The target is the ATP-dependent Clp protease adapter protein ClpS from Hyellaceae.

Target sequence: MGTSVIDKSSTSTVSKHAPRYKVLLHNDDVNPMEYVVQVLMQTIGGMTPPQAVNIMMETHNSGVGLVITCALEHAEFYAETLCNSGLTSTIEADD

Starting antibody Fv, with heavy (HC) and light (LC) chains each numbered sequentially: VH: EVQLVQSGAEVKKPGASVKVSCKASGYTATFPYSYWVRQAPGQGLEWIGEIIPIISLTNFNEKFKSRATLTVDTSTSTAYLELSSLRSEDTAVYYCAREDDEQYWGQGTLVTVSS VL: DIQMTQSPSSLSASVGDRVTITCKASQNIGKNLAWFQQKPGKAPKGLIRSASTLESGVPSRFSGSGSGTDFTLTISSLQPEDFATYYCQQYSLFSSTFGQGTKVEIK

The two are predicted to dock like this:
Amino acid sequence: MGTSVIDKSSTSTVSKHAPRYKVLLHNDDVNPMEYVVQVLMQTIGGMTPPQAVNIMMETHNSGVGLVITCALEHAEFYAETLCNSGLTSTIEADD
Amino acid sequence: EVQLVQSGAEVKKPGASVKVSCKASGYTATFPYSYWVRQAPGQGLEWIGEIIPIISLTNFNEKFKSRATLTVDTSTSTAYLELSSLRSEDTAVYYCAREDDEQYWGQGTLVTVSS
Amino acid sequence: DIQMTQSPSSLSASVGDRVTITCKASQNIGKNLAWFQQKPGKAPKGLIRSASTLESGVPSRFSGSGSGTDFTLTISSLQPEDFATYYCQQYSLFSSTFGQGTKVEIK
Repeated sequence: MGTSVIDKSSTSTVSKHAPRYKVLLHNDDVNPMEYVVQVLMQTIGGMTPPQAVNIMMETHNSGVGLVITCALEHAEFYAETLCNSGLTSTIEADD
Repeated sequence: EVQLVQSGAEVKKPGASVKVSCKASGYTATFPYSYWVRQAPGQGLEWIGEIIPIISLTNFNEKFKSRATLTVDTSTSTAYLELSSLRSEDTAVYYCAREDDEQYWGQGTLVTVSS
Repeated sequence: DIQMTQSPSSLSASVGDRVTITCKASQNIGKNLAWFQQKPGKAPKGLIRSASTLESGVPSRFSGSGSGTDFTLTISSLQPEDFATYYCQQYSLFSSTFGQGTKVEIK
């Protein structure tokens, strides 16, 4: 009987600790604020207008804003999409 | 907590204008994102438009674009909807909403347009 | 303009029933959908944002699902206080549209 296989399937304990990544937006002087809000809402599914405005304002005021924290593959996709839209975005591990 | 208190009911003649106020009260009363919705008697909700004061952005349902004005007076924490060239089909309850992490609604303002 | 079509327009159900309400967008809106509850004589109340995220204080018997064009609001076990009209709303930076509403009556 493969009880150890079930215990290996419950090595999803490793996935409980799987690293997450922050998607960061960096301030720039080029893009209008309304464009930044628009791109955020288009890129992050379900993002509401006030969520996008808060991220844009954090980015403007602090130089960097947190867009979302997610799994690596999604973070890479989001950062790439933001950059392809003319914004400046990076990812970093969420420690 | 935030409360939104709207101005009282209005009765108007066709062709007039109405200005509905929506005052936010509470410690941190602001309007980071606000929108207006109306509901004609026995009907569903109809979105009128929205305002994002910090970026000076307003957007309207095309139906209202030529007749509606949205403003926010940050010094009094009050949002305003002005609707001009009123018609009988503008008879409705007008609601303001404010949204950030939480969503708040005004109690509604009945505007009646009749000859 | 993005049109939102709800179904059914009304329904009757008993306390404890599972109720589902659907909303269809005329074009892909991703997850930019909210659900609202409105009781007679009251302002609307937000239930769900981002297709499936419960608003604060909303009972866990409410859930939302879907993306793209097809969305569902589910009440897993209908309660007497759930008598209301329910609306879906699509949202974008430049426009928003409500569905026509679904009236839920308790038998």

All structures and effects on binding described here are predicted by computation, and none has been measured.

## LC Arg49Tyr

LC Arg49, a framework residue, rests against target Thr48. What happens when tyrosine takes its place?

The mutant ranks better and becomes the template, the design on which further changes are made. Tyrosine keeps the Thr48 contact, although LC Ser50 loses its hydrogen bond to the backbone of target Gly46. A neutral ring may suit this spot better than a flexible, charged chain.

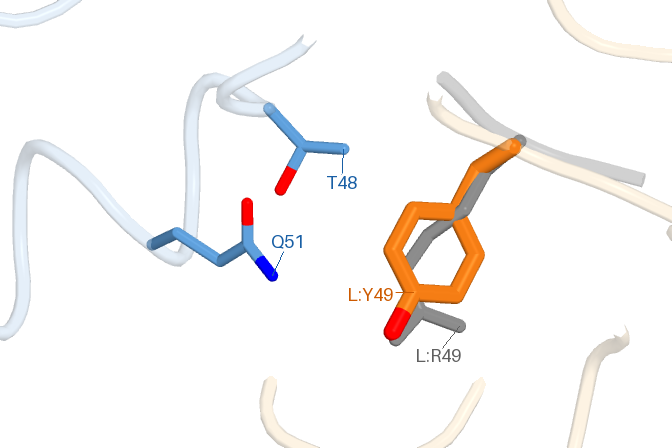
LC Arg49Tyr beside target Thr48 and Gln51, with the old side chain gray, the new one orange and target residues blue. These views use one predicted model apiece and draw its polar contacts as dashes; the description keeps to bonds found in a majority of the models.

## LC Tyr91Trp

LC Tyr91 hydrogen-bonds to the backbone of target Gly46 and lies against Gly46, Thr48 and Pro49. How does the larger tryptophan fare?

It ranks worse. Tryptophan keeps the packing and adds target Met47, moving its hydrogen bond to that residue's backbone, while LC Ser50 regains its bond to Gly46. The added contacts apparently cannot replace tyrosine's particular fit.

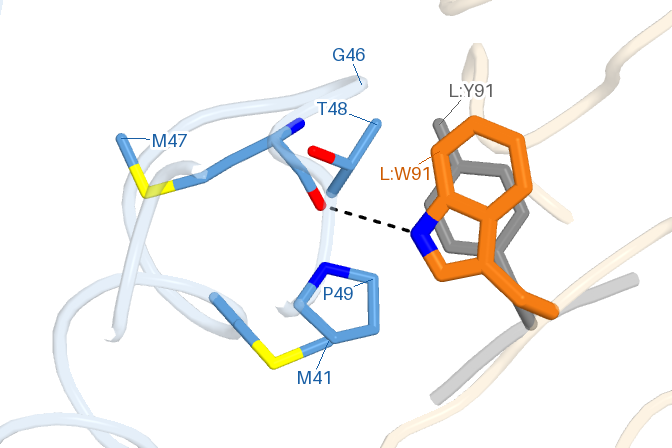
LC Tyr91Trp with target Met41 and Gly46 through Pro49.

## LC Asn32Ile

LC Asn32 also hydrogen-bonds to the backbone of target Gly46. What does a change to isoleucine do?

The design ranks worse. Isoleucine only grazes target Met41 and Gly46, and HC Glu99 loses contact with target Pro50. A hydrocarbon side chain cannot hydrogen-bond to the exposed backbone, which probably contributes.

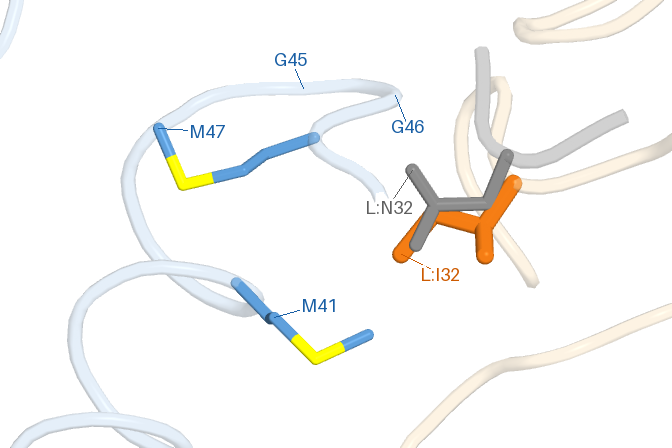
LC Asn32Ile near target Met41, Gly45, Gly46 and Met47.

## LC Leu93Arg

LC Leu93, in CDR-L3, sits against Val37 and Gln38 on a target helix. How does arginine compare?

This mutant ranks worse than the template. Arginine finds no lasting contact with the target, and may bring a charge near a partly hydrophobic surface without a partner to balance it.

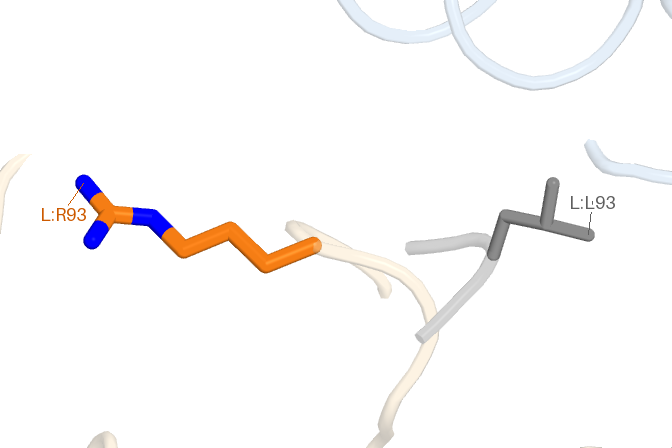
LC Leu93Arg, with the old binder laid onto the new pose and no target residue near enough to draw.

## LC Ser50Ile

LC Ser50, in CDR-L2, lies against target Gly46. What follows from putting isoleucine there?

The result ranks far worse, and the antibody can no longer be placed on the target with confidence. There are no reliable contacts to inspect, but a branched side chain may be too bulky so near the loop's backbone.

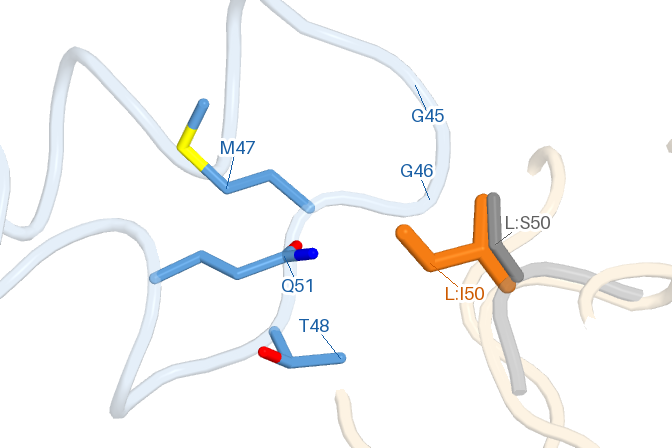
LC Ser50Ile laid onto the template's pose, beside target Gly45 through Thr48 and Gln51.

## LC Tyr91Arg

LC Tyr91 offers target Gly46 a hydrogen bond while covering Thr48 and Pro49. Can arginine do the same job?

With arginine the design ranks worse. The pose shifts, and the new side chain merely brushes target Met41. LC Ser50 recovers its bond to Gly46, but HC Ile55 parts from target Glu34 and HC Glu99 from target Pro50. The ring seems to help position the whole antibody.

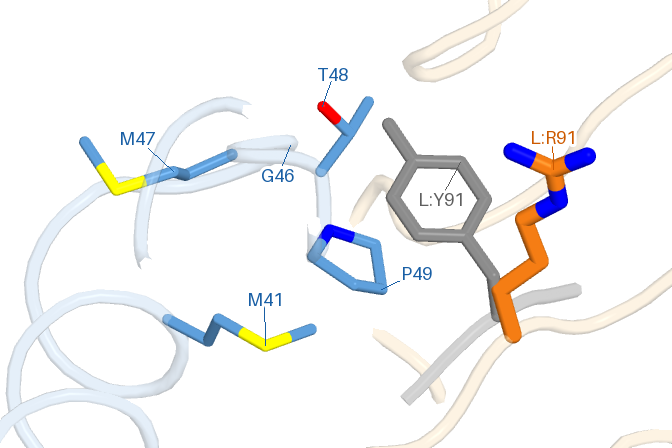
LC Tyr91Arg with target Met41 and Gly46 through Pro49.

## HC Tyr33Asn + LC Asn32His + LC Tyr91Asn

HC Tyr33 leans on target Pro49 and Pro50, while LC Asn32 and LC Tyr91 both bond to the backbone of target Gly46. What if the tyrosines become asparagines and LC Asn32 becomes histidine?

The combination ranks far worse and yields no trustworthy pose. Removing aromatic surface from around the prolines is a plausible cause, though no single change can be blamed.

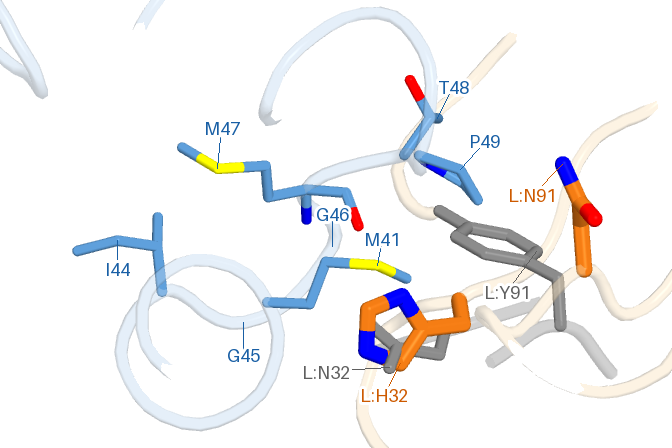
LC Asn32His + LC Tyr91Asn near target Met41 and Ile44 through Pro49.

## LC Leu93Ile

LC Leu93 touches target Val37 and Gln38. Does its isomer, isoleucine, make a difference?

The ranking is about the same, and the template keeps leucine. Isoleucine, like arginine, holds no steady contact with the target. Lost packing alone therefore seems not to explain arginine's result, which may owe more to charge or length.

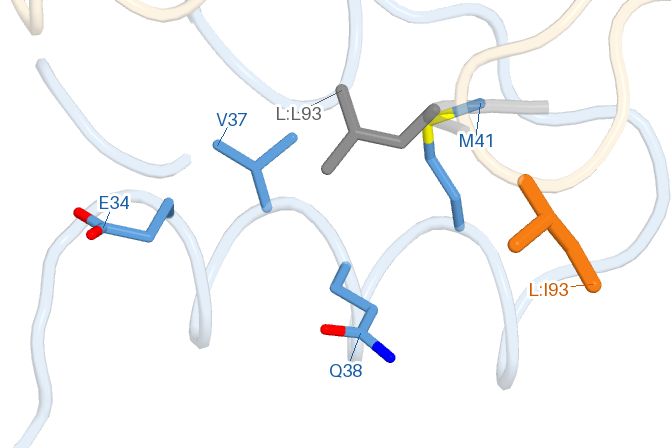
LC Leu93Ile with target Glu34, Val37, Gln38 and Met41.

## LC Ser50Asp

LC Ser50 meets the target loop at Gly46. How does aspartate, short and negatively charged, do here?

It ranks far worse, with no dependable placement of the antibody. A carboxylate could be repelled by the loop's carbonyl oxygens. Since isoleucine fares similarly, the simpler inference is that there is little room for anything beyond serine.

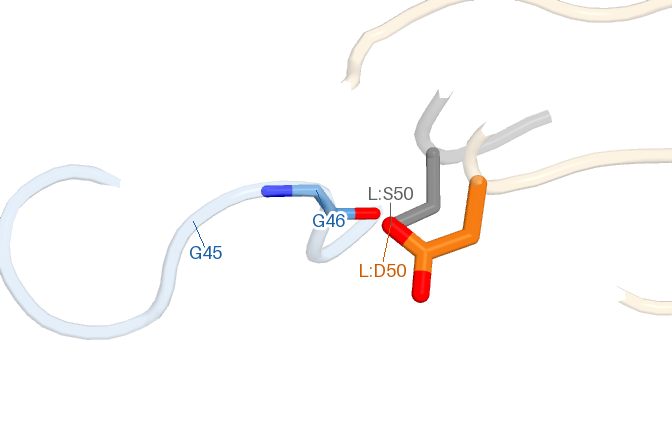
LC Ser50Asp next to target Gly45 and Gly46.

## LC Tyr91Phe

LC Tyr91 bonds to target Gly46 and presses against Gly46, Thr48 and Pro49. What happens with phenylalanine, the same ring without the hydroxyl?

The mutant ranks far worse. The ring now touches target Met1 and Thr48, and its hydrogen bond is gone, although LC Ser50 regains one to Gly46. This suggests that the hydroxyl anchors the ring in place on the loop.

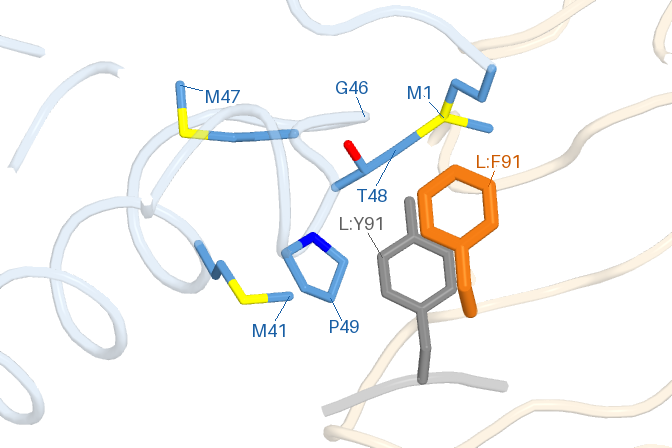
LC Tyr91Phe with target Met1, Met41 and Gly46 through Pro49.

## LC Tyr91Ser

Serine has a hydroxyl without a ring. Can it stand in for LC Tyr91 against target Gly46, Thr48 and Pro49?

This change ranks far worse and leaves the pose uncertain. Serine is probably too short to reach the backbone or cover the loop. Taken with phenylalanine, it suggests that the position needs reach and a hydrogen-bond donor together. Tryptophan and arginine have both, which may be why they lose less.

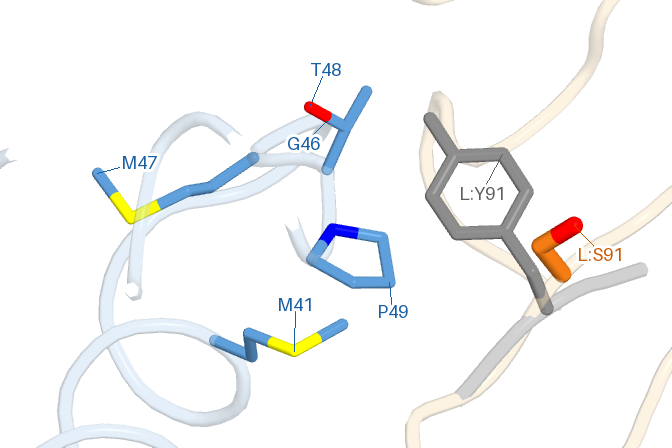
LC Tyr91Ser with target Met41 and Gly46 through Pro49.

## LC Asn32Tyr

LC Asn32 reaches from CDR-L1 to hydrogen-bond with the backbone of target Gly46. What does tyrosine, a larger donor, bring?

It brings a worse ranking. Tyrosine bonds to the backbone of target Met41 and Ile44 instead, and lies against Met41, Gly45 and Gly46. These richer contacts do not explain the drop, though the location of a bond may matter more than added contact.

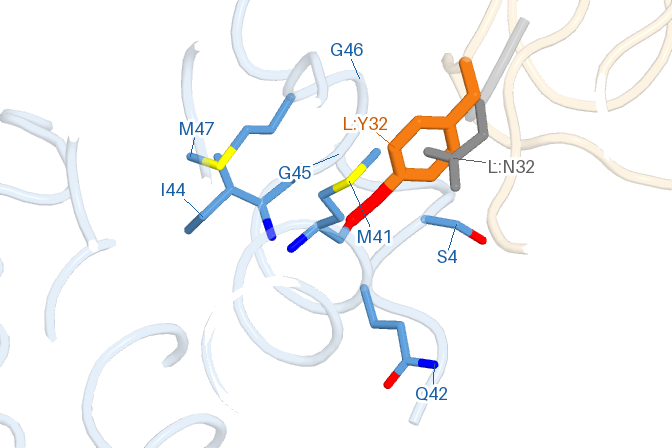
LC Asn32Tyr among target residues including Met41, Ile44, Gly45 and Gly46.

## HC Pro32Leu + HC Gln103Asp + LC Lys31Leu

HC Pro32 touches target Val53, HC Gln103 has no stable target contact, and LC Lys31 skims target Gly45 and Gly46. What comes of changing them to leucine, aspartate and leucine?

The mutant ranks about level with the template and is not kept. HC Leu32 reaches target Pro50 as well as Val53, LC Leu31 settles on target Gly45, and HC Asp103 remains unengaged. Either the added packing is worth little or the changes offset one another.

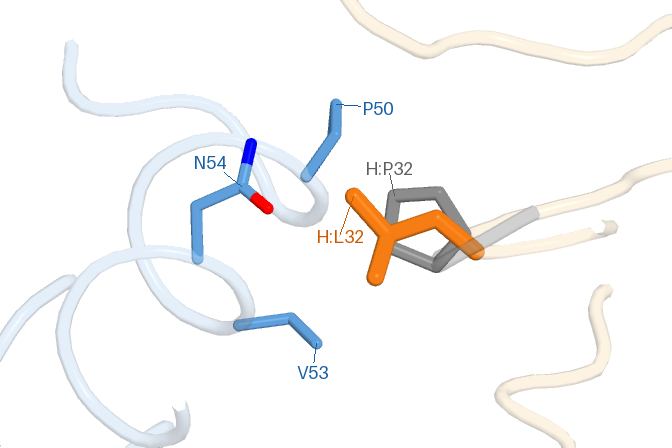
HC Pro32Leu beside target Pro50, Val53 and Asn54.

## HC Leu57His + LC Asn32Val + LC Leu93Val

HC Leu57 rests on target Glu34, LC Asn32 bonds to target Gly46, and LC Leu93 meets target Val37 and Gln38. How does the design fare with histidine at the first site and valine at the others?

Its rank hardly moves, so the template stays. HC His57 hydrogen-bonds to Glu34, LC Val32 touches Gly46 without a bond, and LC Val93 meets target Gln38 and Met41. The pose shifts, bringing LC Phe94 onto target Glu34 and Val37 and taking HC Glu99 off target Pro50. Gains along the helix may balance the bond lost at the loop.

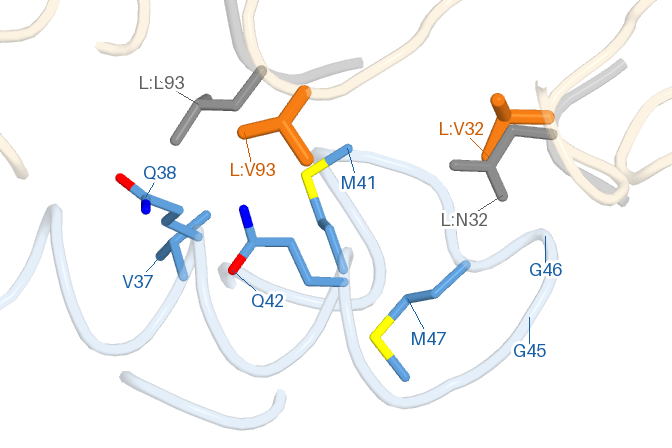
LC Leu93Val + LC Asn32Val near target residues including Val37, Gln38, Met41 and Gly46.

## HC Pro32Ile + LC Lys31Leu + LC Ser92Gly

HC Pro32 contacts target Val53, while LC Lys31 only brushes target Gly45 and Gly46, as LC Ser92 does target Met41. What do isoleucine, leucine and glycine do in their places?

Together they rank better, and all three enter the template. HC Ile32 covers target Pro50 and Val53, LC Leu31 lies on target Gly45, and LC Gly92 stays at the fringe of Met41. Extra hydrophobic packing may help, but the earlier mutant with HC Leu32 and LC Leu31 reaches the same residues without a gain. The contacts leave open which change is responsible.

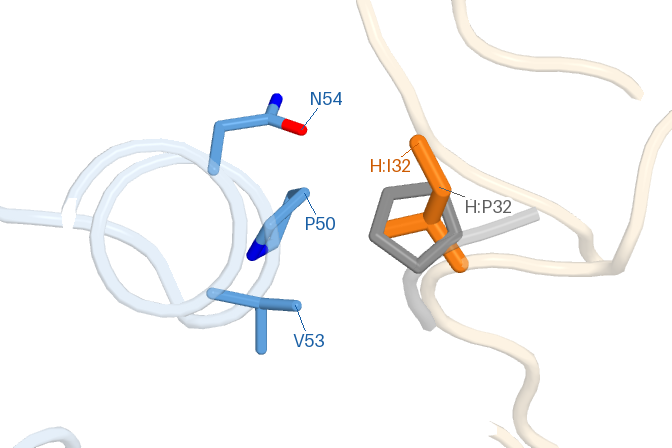
HC Pro32Ile beside target Pro50, Val53 and Asn54.

## LC Phe94Tyr

LC Phe94, in CDR-L3, lies against target Gln38. What is the effect of adding a hydroxyl to its ring?

The mutant ranks better and becomes the template. Tyrosine keeps the Gln38 contact and now both touches and hydrogen-bonds to target Glu34. The likely benefit is a polar partner for that acidic residue at no cost in packing.

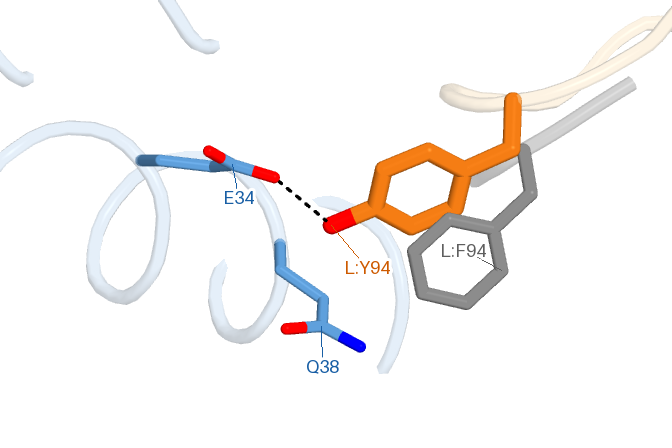
LC Phe94Tyr with target Glu34 and Gln38.

## LC Leu31Ile + LC Ser50Asp + LC Tyr91Phe

Along the target loop, LC Leu31 touches Gly45, LC Ser50 touches Gly46, and LC Tyr91 bonds to Gly46 while covering it and Thr48. How does the current template respond to isoleucine, aspartate and phenylalanine at these sites?

The design ranks far worse, and no convincing pose emerges. LC Ser50Asp and LC Tyr91Phe each rank far worse alone on an earlier template, so they probably account for this result. The effect of LC Leu31Ile cannot be separated out.

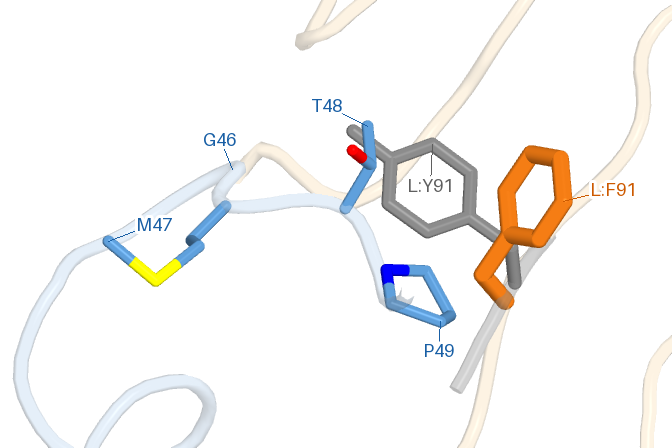
LC Tyr91Phe laid onto the template's pose, beside target Gly46 through Pro49.

## HC Glu99Met

HC Glu99, in CDR-H3, sits against target Pro50. How does nonpolar methionine compare?

It ranks worse, and glutamate stays. Methionine still touches Pro50, but LC Leu93 loses contact with target Met41. The local contacts give no clear reason, though glutamate might help shape the antibody's own loops.

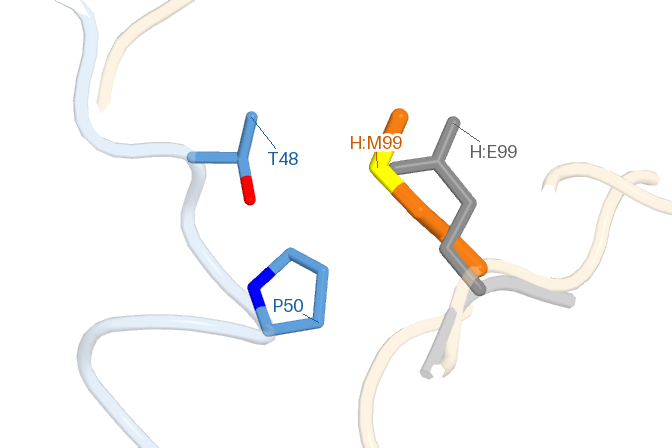
HC Glu99Met near target Thr48 and Pro50.

## What the predictions favor

The best design carries HC Pro32Ile + LC Lys31Leu + LC Arg49Tyr + LC Ser92Gly + LC Phe94Tyr. It ranks far better than the start, and its interface is predicted with confidence.

Final sequence: VH: EVQLVQSGAEVKKPGASVKVSCKASGYTATFIYSYWVRQAPGQGLEWIGEIIPIISLTNFNEKFKSRATLTVDTSTSTAYLELSSLRSEDTAVYYCAREDDEQYWGQGTLVTVSS VL: DIQMTQSPSSLSASVGDRVTITCKASQNIGLNLAWFQQKPGKAPKGLIYSASTLESGVPSRFSGSGSGTDFTLTISSLQPEDFATYYCQQYGLYSSTFGQGTKVEIK

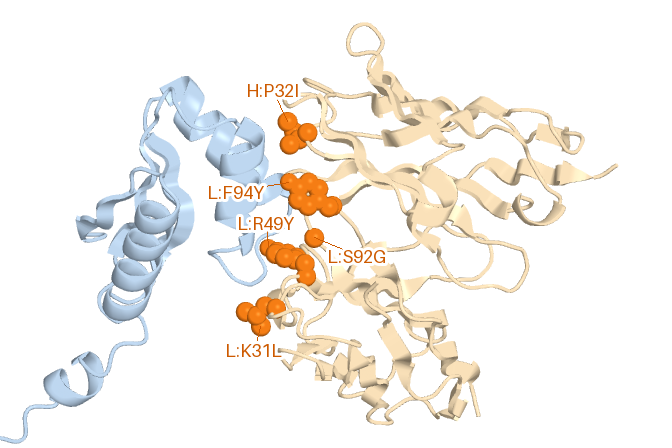
The whole final complex, with the target pale blue, the binder pale orange and side chains that differ from the start as orange spheres.

Above all, the predictions favor a close fit to the target loop from Gly45 to Thr48. That means tyrosine at LC 91, supplying both a ring and a bond to the Gly46 backbone, and a small serine at LC 50. Asparagine at LC 32 bonds to the same backbone and is preferred, although valine is tolerated alongside other changes. Against target Thr48, tyrosine at LC 49 is favored over arginine.

On the target helix bearing Pro49, Pro50, Val53 and Met57, the favored design presents aromatic and hydrophobic side chains: HC Tyr33, Ile32, Ile52 and Ile54. Glutamate is nevertheless preferred to methionine at HC 99, and HC Ile32 is supported only as a set with LC Leu31 and LC Gly92. On the target helix from Met33 to Met41, HC Ile55, HC Leu57 and LC Leu93 provide nonpolar packing, while tyrosine at LC 94 adds a hydrogen bond to target Glu34.

The predictions argue against bulk or negative charge at LC 50, arginine at LC 93 and every replacement tried at LC 91. They also discourage larger rings at LC 32 and LC 91, which touch more of the target but give up their bond to Gly46.